# Three helices against a methionine-rich strand face

The target, a TfoX/Sxy family protein from Paracoccaceae, offers a binder a mixed surface. Its strands present a nonpolar face of methionine, leucine and alanine, broken by glycines. Around that face lie a loop with more methionines and an arginine, an exposed phenylalanine, and an edge carrying histidine, arginine and lysine. A binder must cover the greasy center and still give the charged rim suitable partners.

The binder is a 67-residue protein of three helices. Every structure and every outcome below is computed, so statements about binding are model predictions, not laboratory findings. Each design alters the template, meaning the best design so far.

Target sequence: MAHDEGVAELLRERLEGERFREQRMFGGLALMVEGHMVAGVLGESALFRPGRDRMEEALALPGVTPMTMGARTMGGFVAASPEALGDDATLDRLLALSLACIRALPPKA

Starting binder, the first template: MTLKEMIQIFGFAIEAAGEIDEELKEKFRKVLEIFEELADSGVSDDDEELKKAVEKASDELMEELDQ

Backbone model:
């Protein structure tokens, strides 16, 4: 399985107050709000996108690290460990930061 | 990090790029399709040559977004 159904279900539950849709991405799963990606499921972890302006706030949370590929950091994205996803306060904060980021953008159809 | 994970992360980055530059998204979406096809062909998740290619493509995307 390319992503953990438990992580996907957790994110769906925490987004139930939002109008969201799911987009499959090569066995990964993206959760979209107003046409923007707020979170992605990666195995037993998840990525969030607080954006460059909110990176410090996100990285202050336990179990949250910069999203990297090789030696490069993907600016504006963070990875949340399984432990972070299991902590309600951390998860809620990550989603709030991601939602704040996409709400500063024009809606997409 | 496995090849498939790197391709998934690249795809997430491309989707986000469309928020700023739709033409950039489409340019890198074509590159992504090539990686997807190669990954589905049965190459190893530890194929170092392909991992480096995905990493390089991701670097180029991030550099263009930063400009």
């Amino acid at each position: 399985m390319a992503h953990d159904e438990g992580v996907a279900e957790l994110l769906r539950e925490r987004l139930e107050g939002e109008r969201f849709r799911e987009q499959r991405m090569f066995g990964g799963l993206a959760l979209m709000v107003e046409g923007h990606m707020v979170a992605g499921v990666l195995g037993e972890s998840a990525l969030f996108r607080p954006g460059r302006d909110r990176m410090e706030e996100a990285l202050a949370l336990p179990g949250v690290t910069p999203m990297t590929m090789g030696a490069r950091t993907m600016g504006g994205f963070v990875a949340a460990s399984p432990e972070a996803l299991g902590d309600d306060a951390t998860l809620d904060r990550l989603l709030a930061l991601s939602l704040a980021c996409i709400r500063a953008l024009p809606p997409k159809a | 990090m496995t090849l498939k994970e790197m391709i998934q992360i690249f795809g997430f980055a491309i989707e986000a790029a469309g928020e700023i530059d739709e033409e950039l998204k489409e340019k890198f979406r074509k590159v992504l399709e090539i990686f997807e096809e190669l990954a589905d062909s049965g190459v190893s998740d530890d194929d170092e040559e392909l991992k480096k290619a995905v990493e390089k493509a991701s670097d180029e995307l991030m550099e263009e977004l930063d400009q």

## Helix 1 along the strands

The first design combines Glu15His and Glu36Ile. In the template, Glu15 on helix 1 hydrogen-bonds to the target's Gln23 and packs against its Met32, while Glu36 on helix 2 lies against the target's Phe26. The paired substitutions are predicted to be neutral with respect to affinity for the target, and the template stays. His15 loses the bond to Gln23 but rests on Met25 as well as Met32; Ile36 keeps Phe26. Added nonpolar contact may offset the lost polar one.

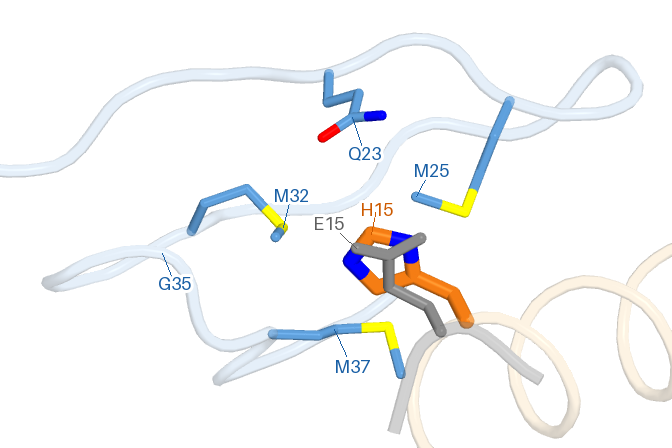
Close-up of Glu15His, old side chain gray and new one orange, with the target's Gln23, Met25, Met32, Gly35 and Met37 in blue. Each close-up shows one of several predicted models, with close polar atoms joined by dashes; only those that persist from model to model count as bonds in the text.

The next substitution is Met1Leu, at the chain's start, where Met1 only grazes the target's Thr68. As a variant of the template, this design is predicted to be an equally effective binder, so the template is unchanged. Leu1 has no lasting contact with the target. Probably little is at stake at this chain end, where the original side chain was hardly engaged.

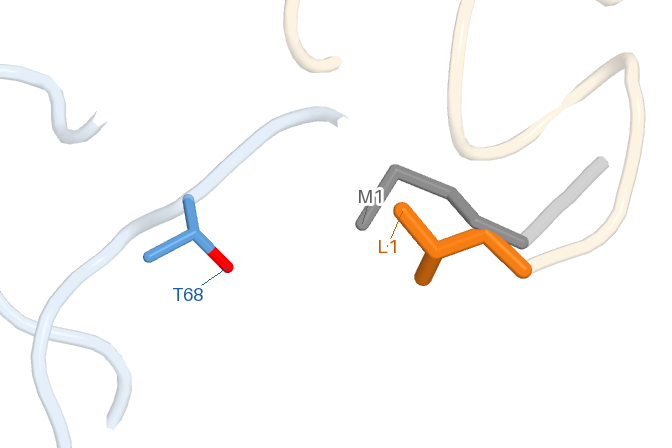
Close-up of Met1Leu, with the target's Thr68 drawn.

Three helix 1 substitutions now come together: Phe12Ser, Gly18Asp and Glu19His. Phe12 covers the target's Met25, Leu29, Ala30, Met37, Gly40, Leu42 and Leu47. Gly18 lightly touches Lys108. Glu19 hydrogen-bonds to and packs on His36, and forms a salt bridge with Arg49. When all three are introduced into the template, predicted binding to the target declines, and the template is kept. The model settles on no reliable pose, so there are no new contacts to interpret. Small, polar serine is likely a poor substitute for a large aromatic ring on this greasy face, though the other two changes may contribute.

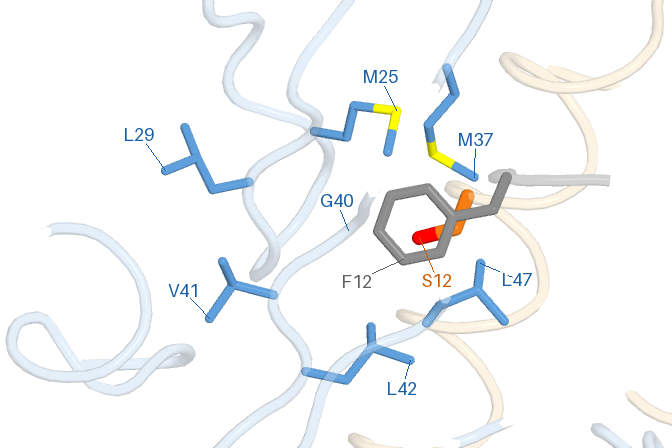
Close-up of Phe12Ser, with the target's Met25, Leu29, Met37, Gly40, Val41, Leu42 and Leu47 drawn.

## Phe77, Phe26 and the Arg72 loop

This design pairs Ala16Val on helix 1 with Met62Phe on helix 3. Ala16 sits against the target's Phe77, and Met62 against its Arg72. With both substitutions, the binder likely ranks far above the template, and it becomes the new template. Val16 stays on Phe77, while Phe62 covers Thr73 and Met74 in addition to Arg72. The larger nonpolar side chains plausibly bury more of the target, but the pair does not show which matters more.

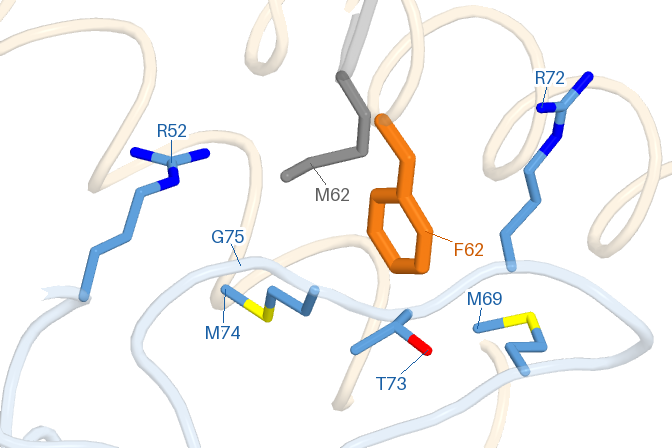
Close-up of Met62Phe, with the target's Arg52, Met69, Arg72, Thr73, Met74 and Gly75 drawn.

Lys4Pro, Glu36Leu and Asp59Ala are combined next. Lys4 brushes the target's Phe26, Glu36 packs on that same residue, and Asp59 on helix 3 both packs on Arg72 and forms a salt bridge with it. Predicted binding with this trio worsens, so the template stands. Pro4 now grazes the target's own Met1, Leu36 remains on Phe26, and Ala59 touches Arg72 without the salt bridge. A likely factor is that alanine has no polar group to offer this loop, although the three effects are not separated.

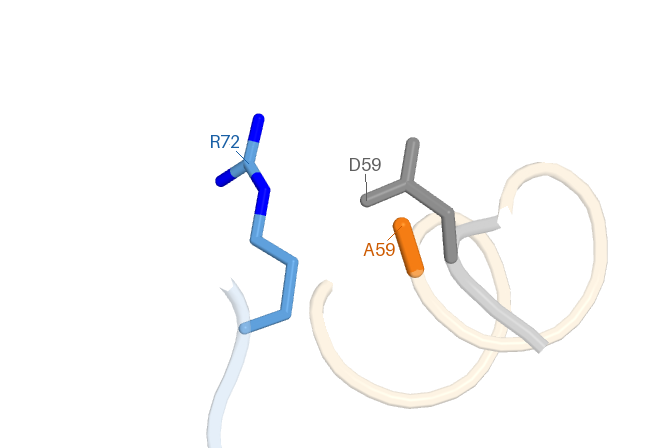
Close-up of Asp59Ala, with the target's Arg72 drawn.

Another helix 1 trio follows: Ile7Leu, Val16Ala and Gly18Ser. Ile7 packs on the target's Phe26, Val16 on its Phe77, and Gly18 lies near Lys108 with only slight contact. Together the substitutions are predicted to reduce affinity for the target, and the template is retained. Leu7 and Ala16 keep their aromatic partners, and the backbone of Ser18 gains a hydrogen bond to Lys108. That bond does not rescue the design; perhaps alanine simply gives Phe77 less nonpolar surface than valine.

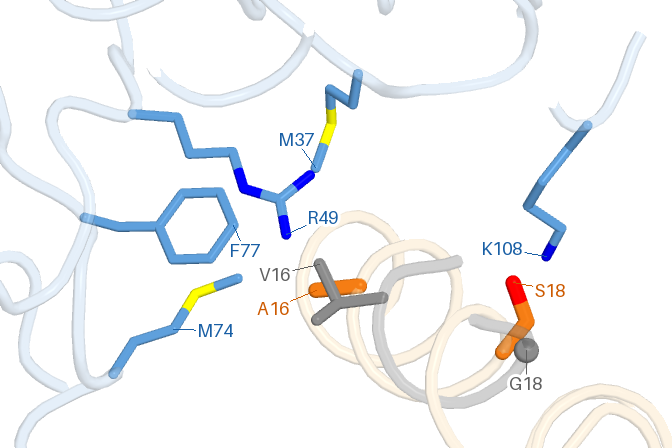
Close-up of Val16Ala and Gly18Ser, with the target's Met37, Arg49, Met74, Phe77 and Lys108 drawn.

Glu63His is tried alone on helix 3. In the current template, Glu63 makes only glancing contact with the target's Arg72. As a variant of the template, this design is predicted to be a stronger binder, and it is carried forward. His63 touches Arg72 just as lightly, so the contacts do not explain the gain. With no other change present, however, the predicted benefit belongs to this substitution.

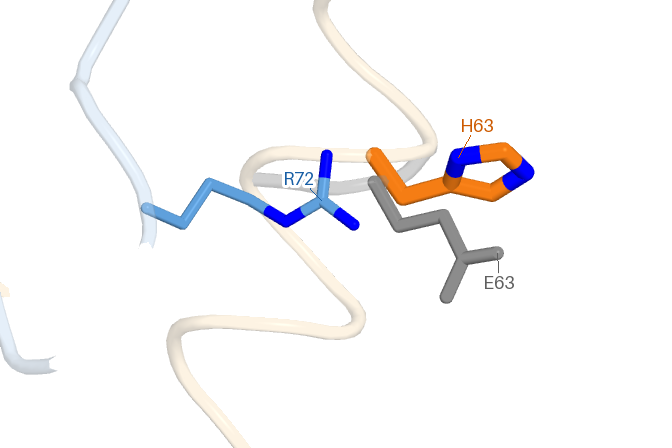
Close-up of Glu63His, with the target's Arg72 drawn.

## The His36 edge and the Met69 contacts

Here Met1Phe, Glu5Pro and Glu19Asn are made together. Met1 skims the target's Thr68 and Glu5 its Leu42, whereas Glu19 holds His36 by hydrogen bond and packing, and Arg49 by salt bridge. When the three are introduced into the template, predicted binding to the target declines sharply, and the template stays in place. Phe1 gains packing on Met67, and Pro5 still grazes Leu42. Asn19 makes only light contact with Gly35, His36, Arg49 and Lys108. Asparagine carries no charge to pair with Arg49, which may account for part of the loss.

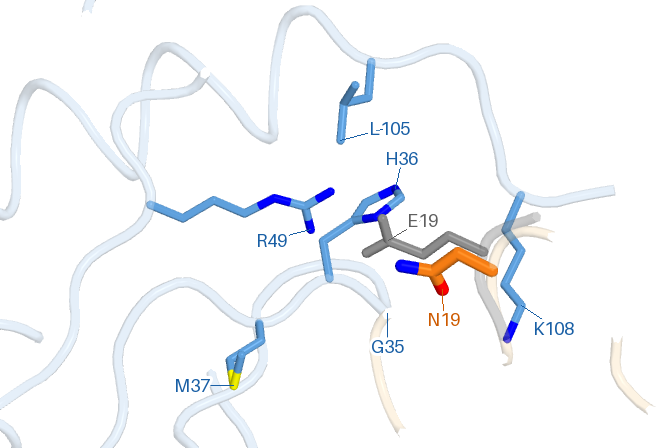
Close-up of Glu19Asn, with the target's Gly35, His36, Met37, Arg49, Leu105 and Lys108 drawn.

The next design joins Phe10Gln to Glu19Met. Phe10 slightly touches the target's Met69; Glu19 has the His36 and Arg49 contacts just described. With these substitutions, the binder likely ranks below the template, which is kept. The whole pose shifts. Gln10 packs on Met69 and its side chain hydrogen-bonds to the backbone of Gly70, while Met19 packs on Met25 and Met32. Methionine cannot form a salt bridge with Arg49, a probable cost that the new packing does not repay.

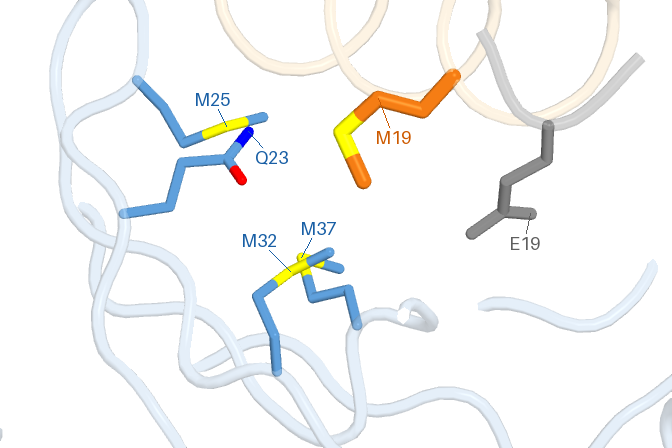
Close-up of Glu19Met, the old binder laid onto the new pose, with the target's Gln23, Met25, Met32 and Met37 drawn.

Met6Glu and Gly11Pro follow, both on helix 1. Met6 packs on the target's Met69, and Gly11 barely meets its Met25. Predicted binding with the pair worsens greatly, leaving the template as it was. Glu6 still lies on Met69 and Pro11 gains packing on Met25, but Gln8 loses its hydrogen bond to the backbone of Gly27. Proline lacks the backbone hydrogen that helices normally use for bonding, so a disturbed helix 1 is one possible cause.

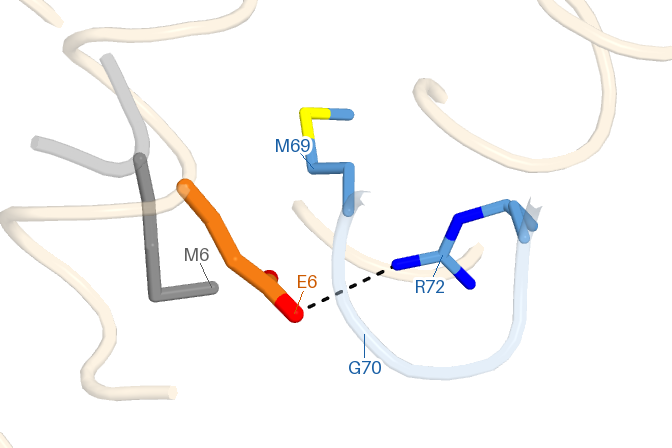
Close-up of Met6Glu, with the target's Met69, Gly70 and Arg72 drawn.

## Arg72 and the Phe26 turn

Ile20Lys is now combined with His63Glu. Ile20 has no lasting contact with the target, and His63 grazes Arg72. The two substitutions are predicted to reduce affinity for the target, so the template remains. Lys20 also finds no partner. Glu63 packs on Arg72 and forms a salt bridge with it, but Asp59 loses its own. The charge pairing thus seems to be moved rather than added.

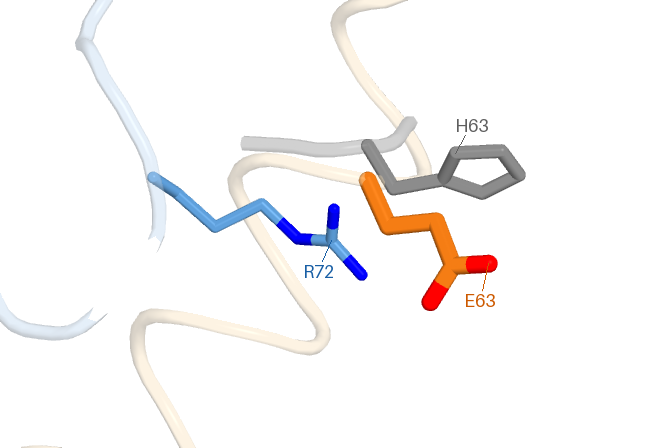
Close-up of His63Glu, with the target's Arg72 drawn.

Gln8Arg stands alone. The side chain of Gln8 hydrogen-bonds to the backbone of the target's Gly27 and packs on Gly28 and Leu42. As a variant of the template, this design is predicted to be a weaker binder, and the template is unchanged. Arg8 keeps the hydrogen bond and Leu42, but packs on Gly27 instead of Gly28. A longer, positively charged side chain may suit this small, largely nonpolar patch less well.

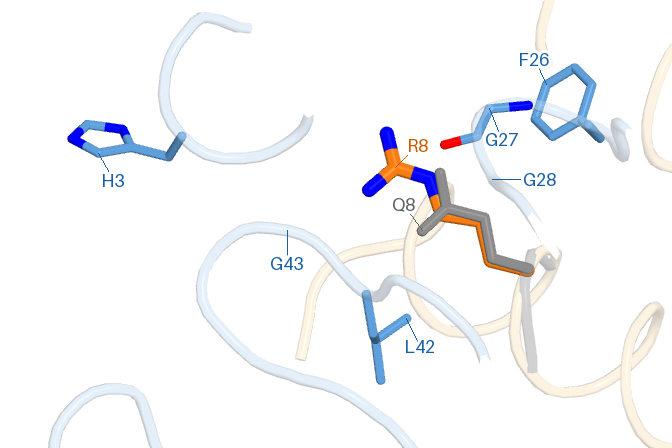
Close-up of Gln8Arg, with the target's His3, Phe26, Gly27, Gly28, Leu42 and Gly43 drawn.

The same position changes again in Gln8Ala, joined by Asp59Glu. Gln8 has the contacts just given; Asp59 packs on the target's Arg72, forms a salt bridge with it and adds a backbone hydrogen bond. When both substitutions enter the template, predicted binding to the target improves, and this design becomes the template. Ala8 keeps only packing on Gly27. Glu59 packs on Gly70 and Arg72, and its side chain hydrogen-bonds to the backbone of Ala71. The longer acid's reach along the loop may compensate for the bond lost at position 8, but the two effects remain entangled.

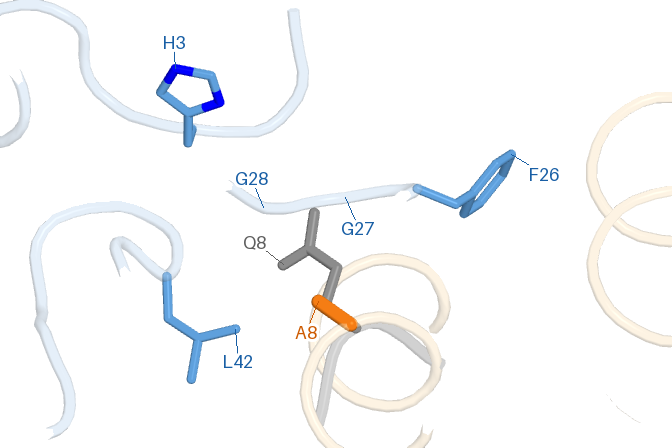
Close-up of Gln8Ala, with the target's His3, Phe26, Gly27, Gly28 and Leu42 drawn.

Glu55Asp and Leu65Val both fall on helix 3. Glu55 packs on the target's Met69 and Gly70, and Leu65 lightly meets Arg52. With the pair, the binder likely ranks far below the template, which is retained. Asp55 gains a salt bridge and a backbone hydrogen bond with Arg72, yet Glu59 loses Ala71 and His63 loses Arg72. Val65 has no steady contact. The shorter acid perhaps engages Arg72 at its neighbors' expense.

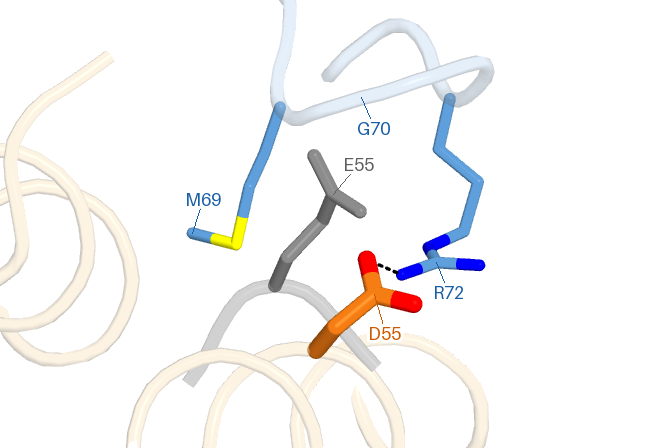
Close-up of Glu55Asp, with the target's Met69, Gly70 and Arg72 drawn.

Met1Leu returns alongside Ile7Val and Glu36Met. Met1 brushes the target's Thr68 and Met69, while Ile7 and Glu36 both pack on Phe26. Predicted binding with this trio worsens, and the template is kept. Leu1 makes no steady contact; Val7 and Met36 stay on Phe26. These contacts do not explain the drop. Met1Leu alone was neutral in an earlier template, so suspicion leans toward the other two.

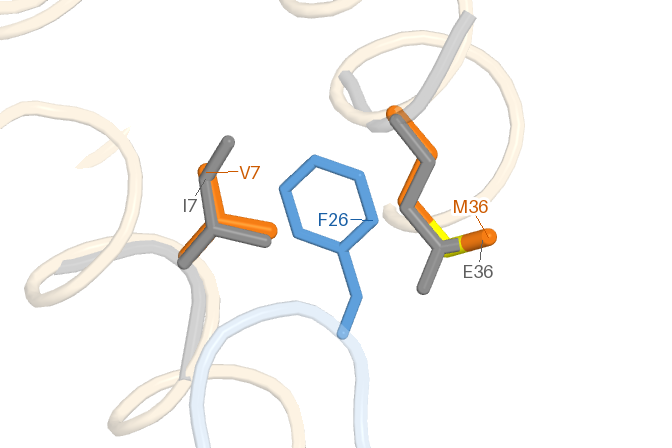
Close-up of Ile7Val and Glu36Met, with the target's Phe26 drawn.

## Positions 12 and 62

Phe12Leu and Phe62Leu are made together. Phe12 now packs on the target's Met25, Gly28, Leu29, Ala30, Met37 and Gly40; Phe62 covers Met69, Arg72, Thr73 and Met74. The double substitution is predicted to reduce affinity for the target greatly, so the template stays. Leu12 sits on Met37, Met74 and Phe77, away from much of the strand face, and Leu62 retains only Arg72 and Met74. Two smaller side chains probably leave too much of the surface uncovered.

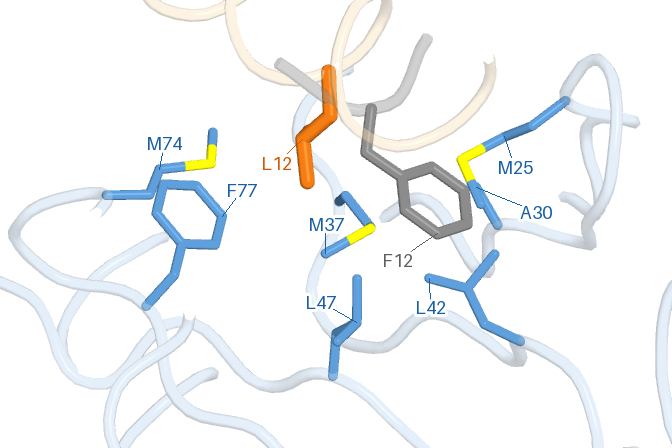
Close-up of Phe12Leu, with the target's Met25, Ala30, Met37, Leu42, Leu47, Met74 and Phe77 drawn.

Phe12Leu appears again, this time with Leu32Gly and Glu59Gln, while Phe62 is left intact. Phe12 has the strand contacts above, Leu32 on helix 2 has no steady contact, and Glu59 engages the target's Gly70, Ala71 and Arg72. As a variant of the template, this design is predicted to be a stronger binder, and it becomes the template. Leu12 now spans Gly28, Leu29, Ala30, Met37, Gly40, Leu42 and Leu47. Gly32 grazes Phe26, and the side chain of Gln59 hydrogen-bonds to the backbone of Met69 while packing on Arg72. Leucine's nonpolar character suits the strands in this pose, though the gain cannot be assigned to any one change.

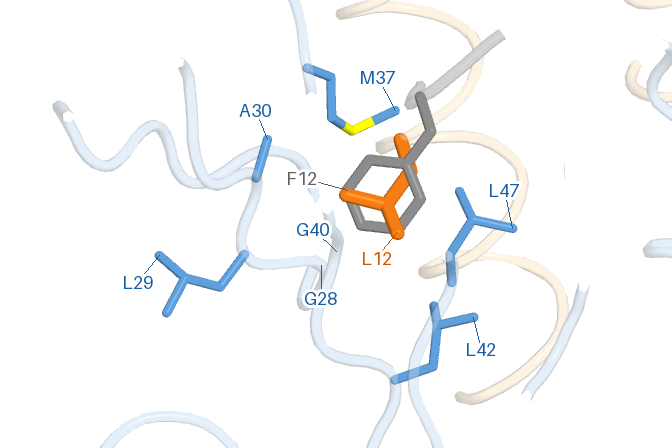
Close-up of Phe12Leu, with the target's Gly28, Leu29, Ala30, Met37, Gly40, Leu42 and Leu47 drawn.

Glu33Asp and Phe62Tyr are the next pair. Glu33 on helix 2 packs on the target's Phe26, and Phe62 has its four loop contacts, Met69, Arg72, Thr73 and Met74. When the pair is introduced into the template, predicted binding to the target declines, and the template is not replaced. Asp33 and Tyr62 touch the same residues as before. The contacts say little here; tyrosine's added polar hydroxyl may be less welcome beside the methionines.

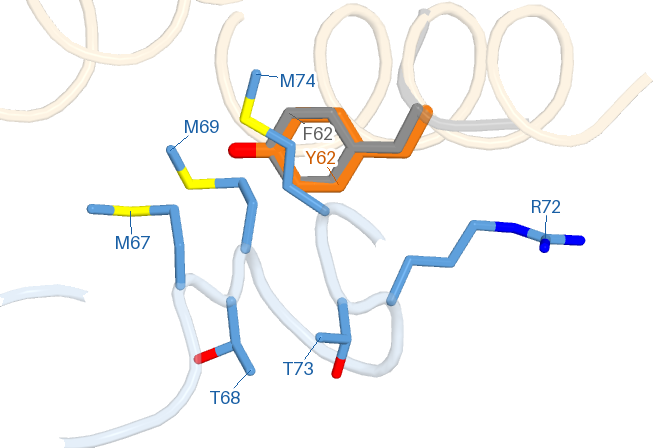
Close-up of Phe62Tyr, with the target's Met67, Thr68, Met69, Arg72, Thr73 and Met74 drawn.

## The complete interface

The best design overall is the one that introduced Phe12Leu, Leu32Gly and Glu59Gln. Relative to the start it also carries Gln8Ala, Ala16Val, Met62Phe and Glu63His, and position 59 has gone from Asp through Glu to Gln. It is predicted to bind far more strongly than the starting design.

Final binder sequence: MTLKEMIAIFGLAIEVAGEIDEELKEKFRKVGEIFEELADSGVSDDDEELKKAVEKASQELFHELDQ

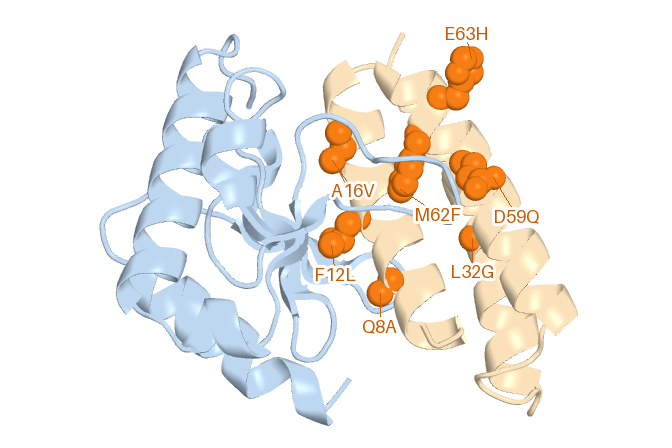
The whole final complex, target pale blue and binder pale orange, with the side chains that differ from the start shown as orange spheres.

## What this target wants from a binder

The predictions favor a nonpolar helix 1 across the strands. Position 12 needs a sizeable greasy side chain: phenylalanine and leucine both appear in strong designs, but leucine's success depends on its companions, and serine falls in a losing set. Valine at 16 looks preferable to alanine against Phe77, though never tested alone. At position 8, arginine is disfavored on its own evidence, while alanine is acceptable in a winning pair.

At the charged edge, glutamate at 19 is worth keeping for His36 and Arg49; histidine, asparagine and methionine all occur in weaker combinations. On helix 3, phenylalanine at 62 seems best for the methionine loop, with leucine and tyrosine both in losing pairs. Position 59 favors a polar side chain that can bond to the loop, and histidine at 63 is supported by a single-substitution gain. Shortening Glu55 is best avoided, since its only trial, paired with Leu65Val, fares badly.

Proline within helix 1 is also a poor bet, as every design containing one declines, always with other changes present. Finally, an added salt bridge to Arg72 is no guarantee of better predicted binding, especially when neighboring contacts are lost in exchange.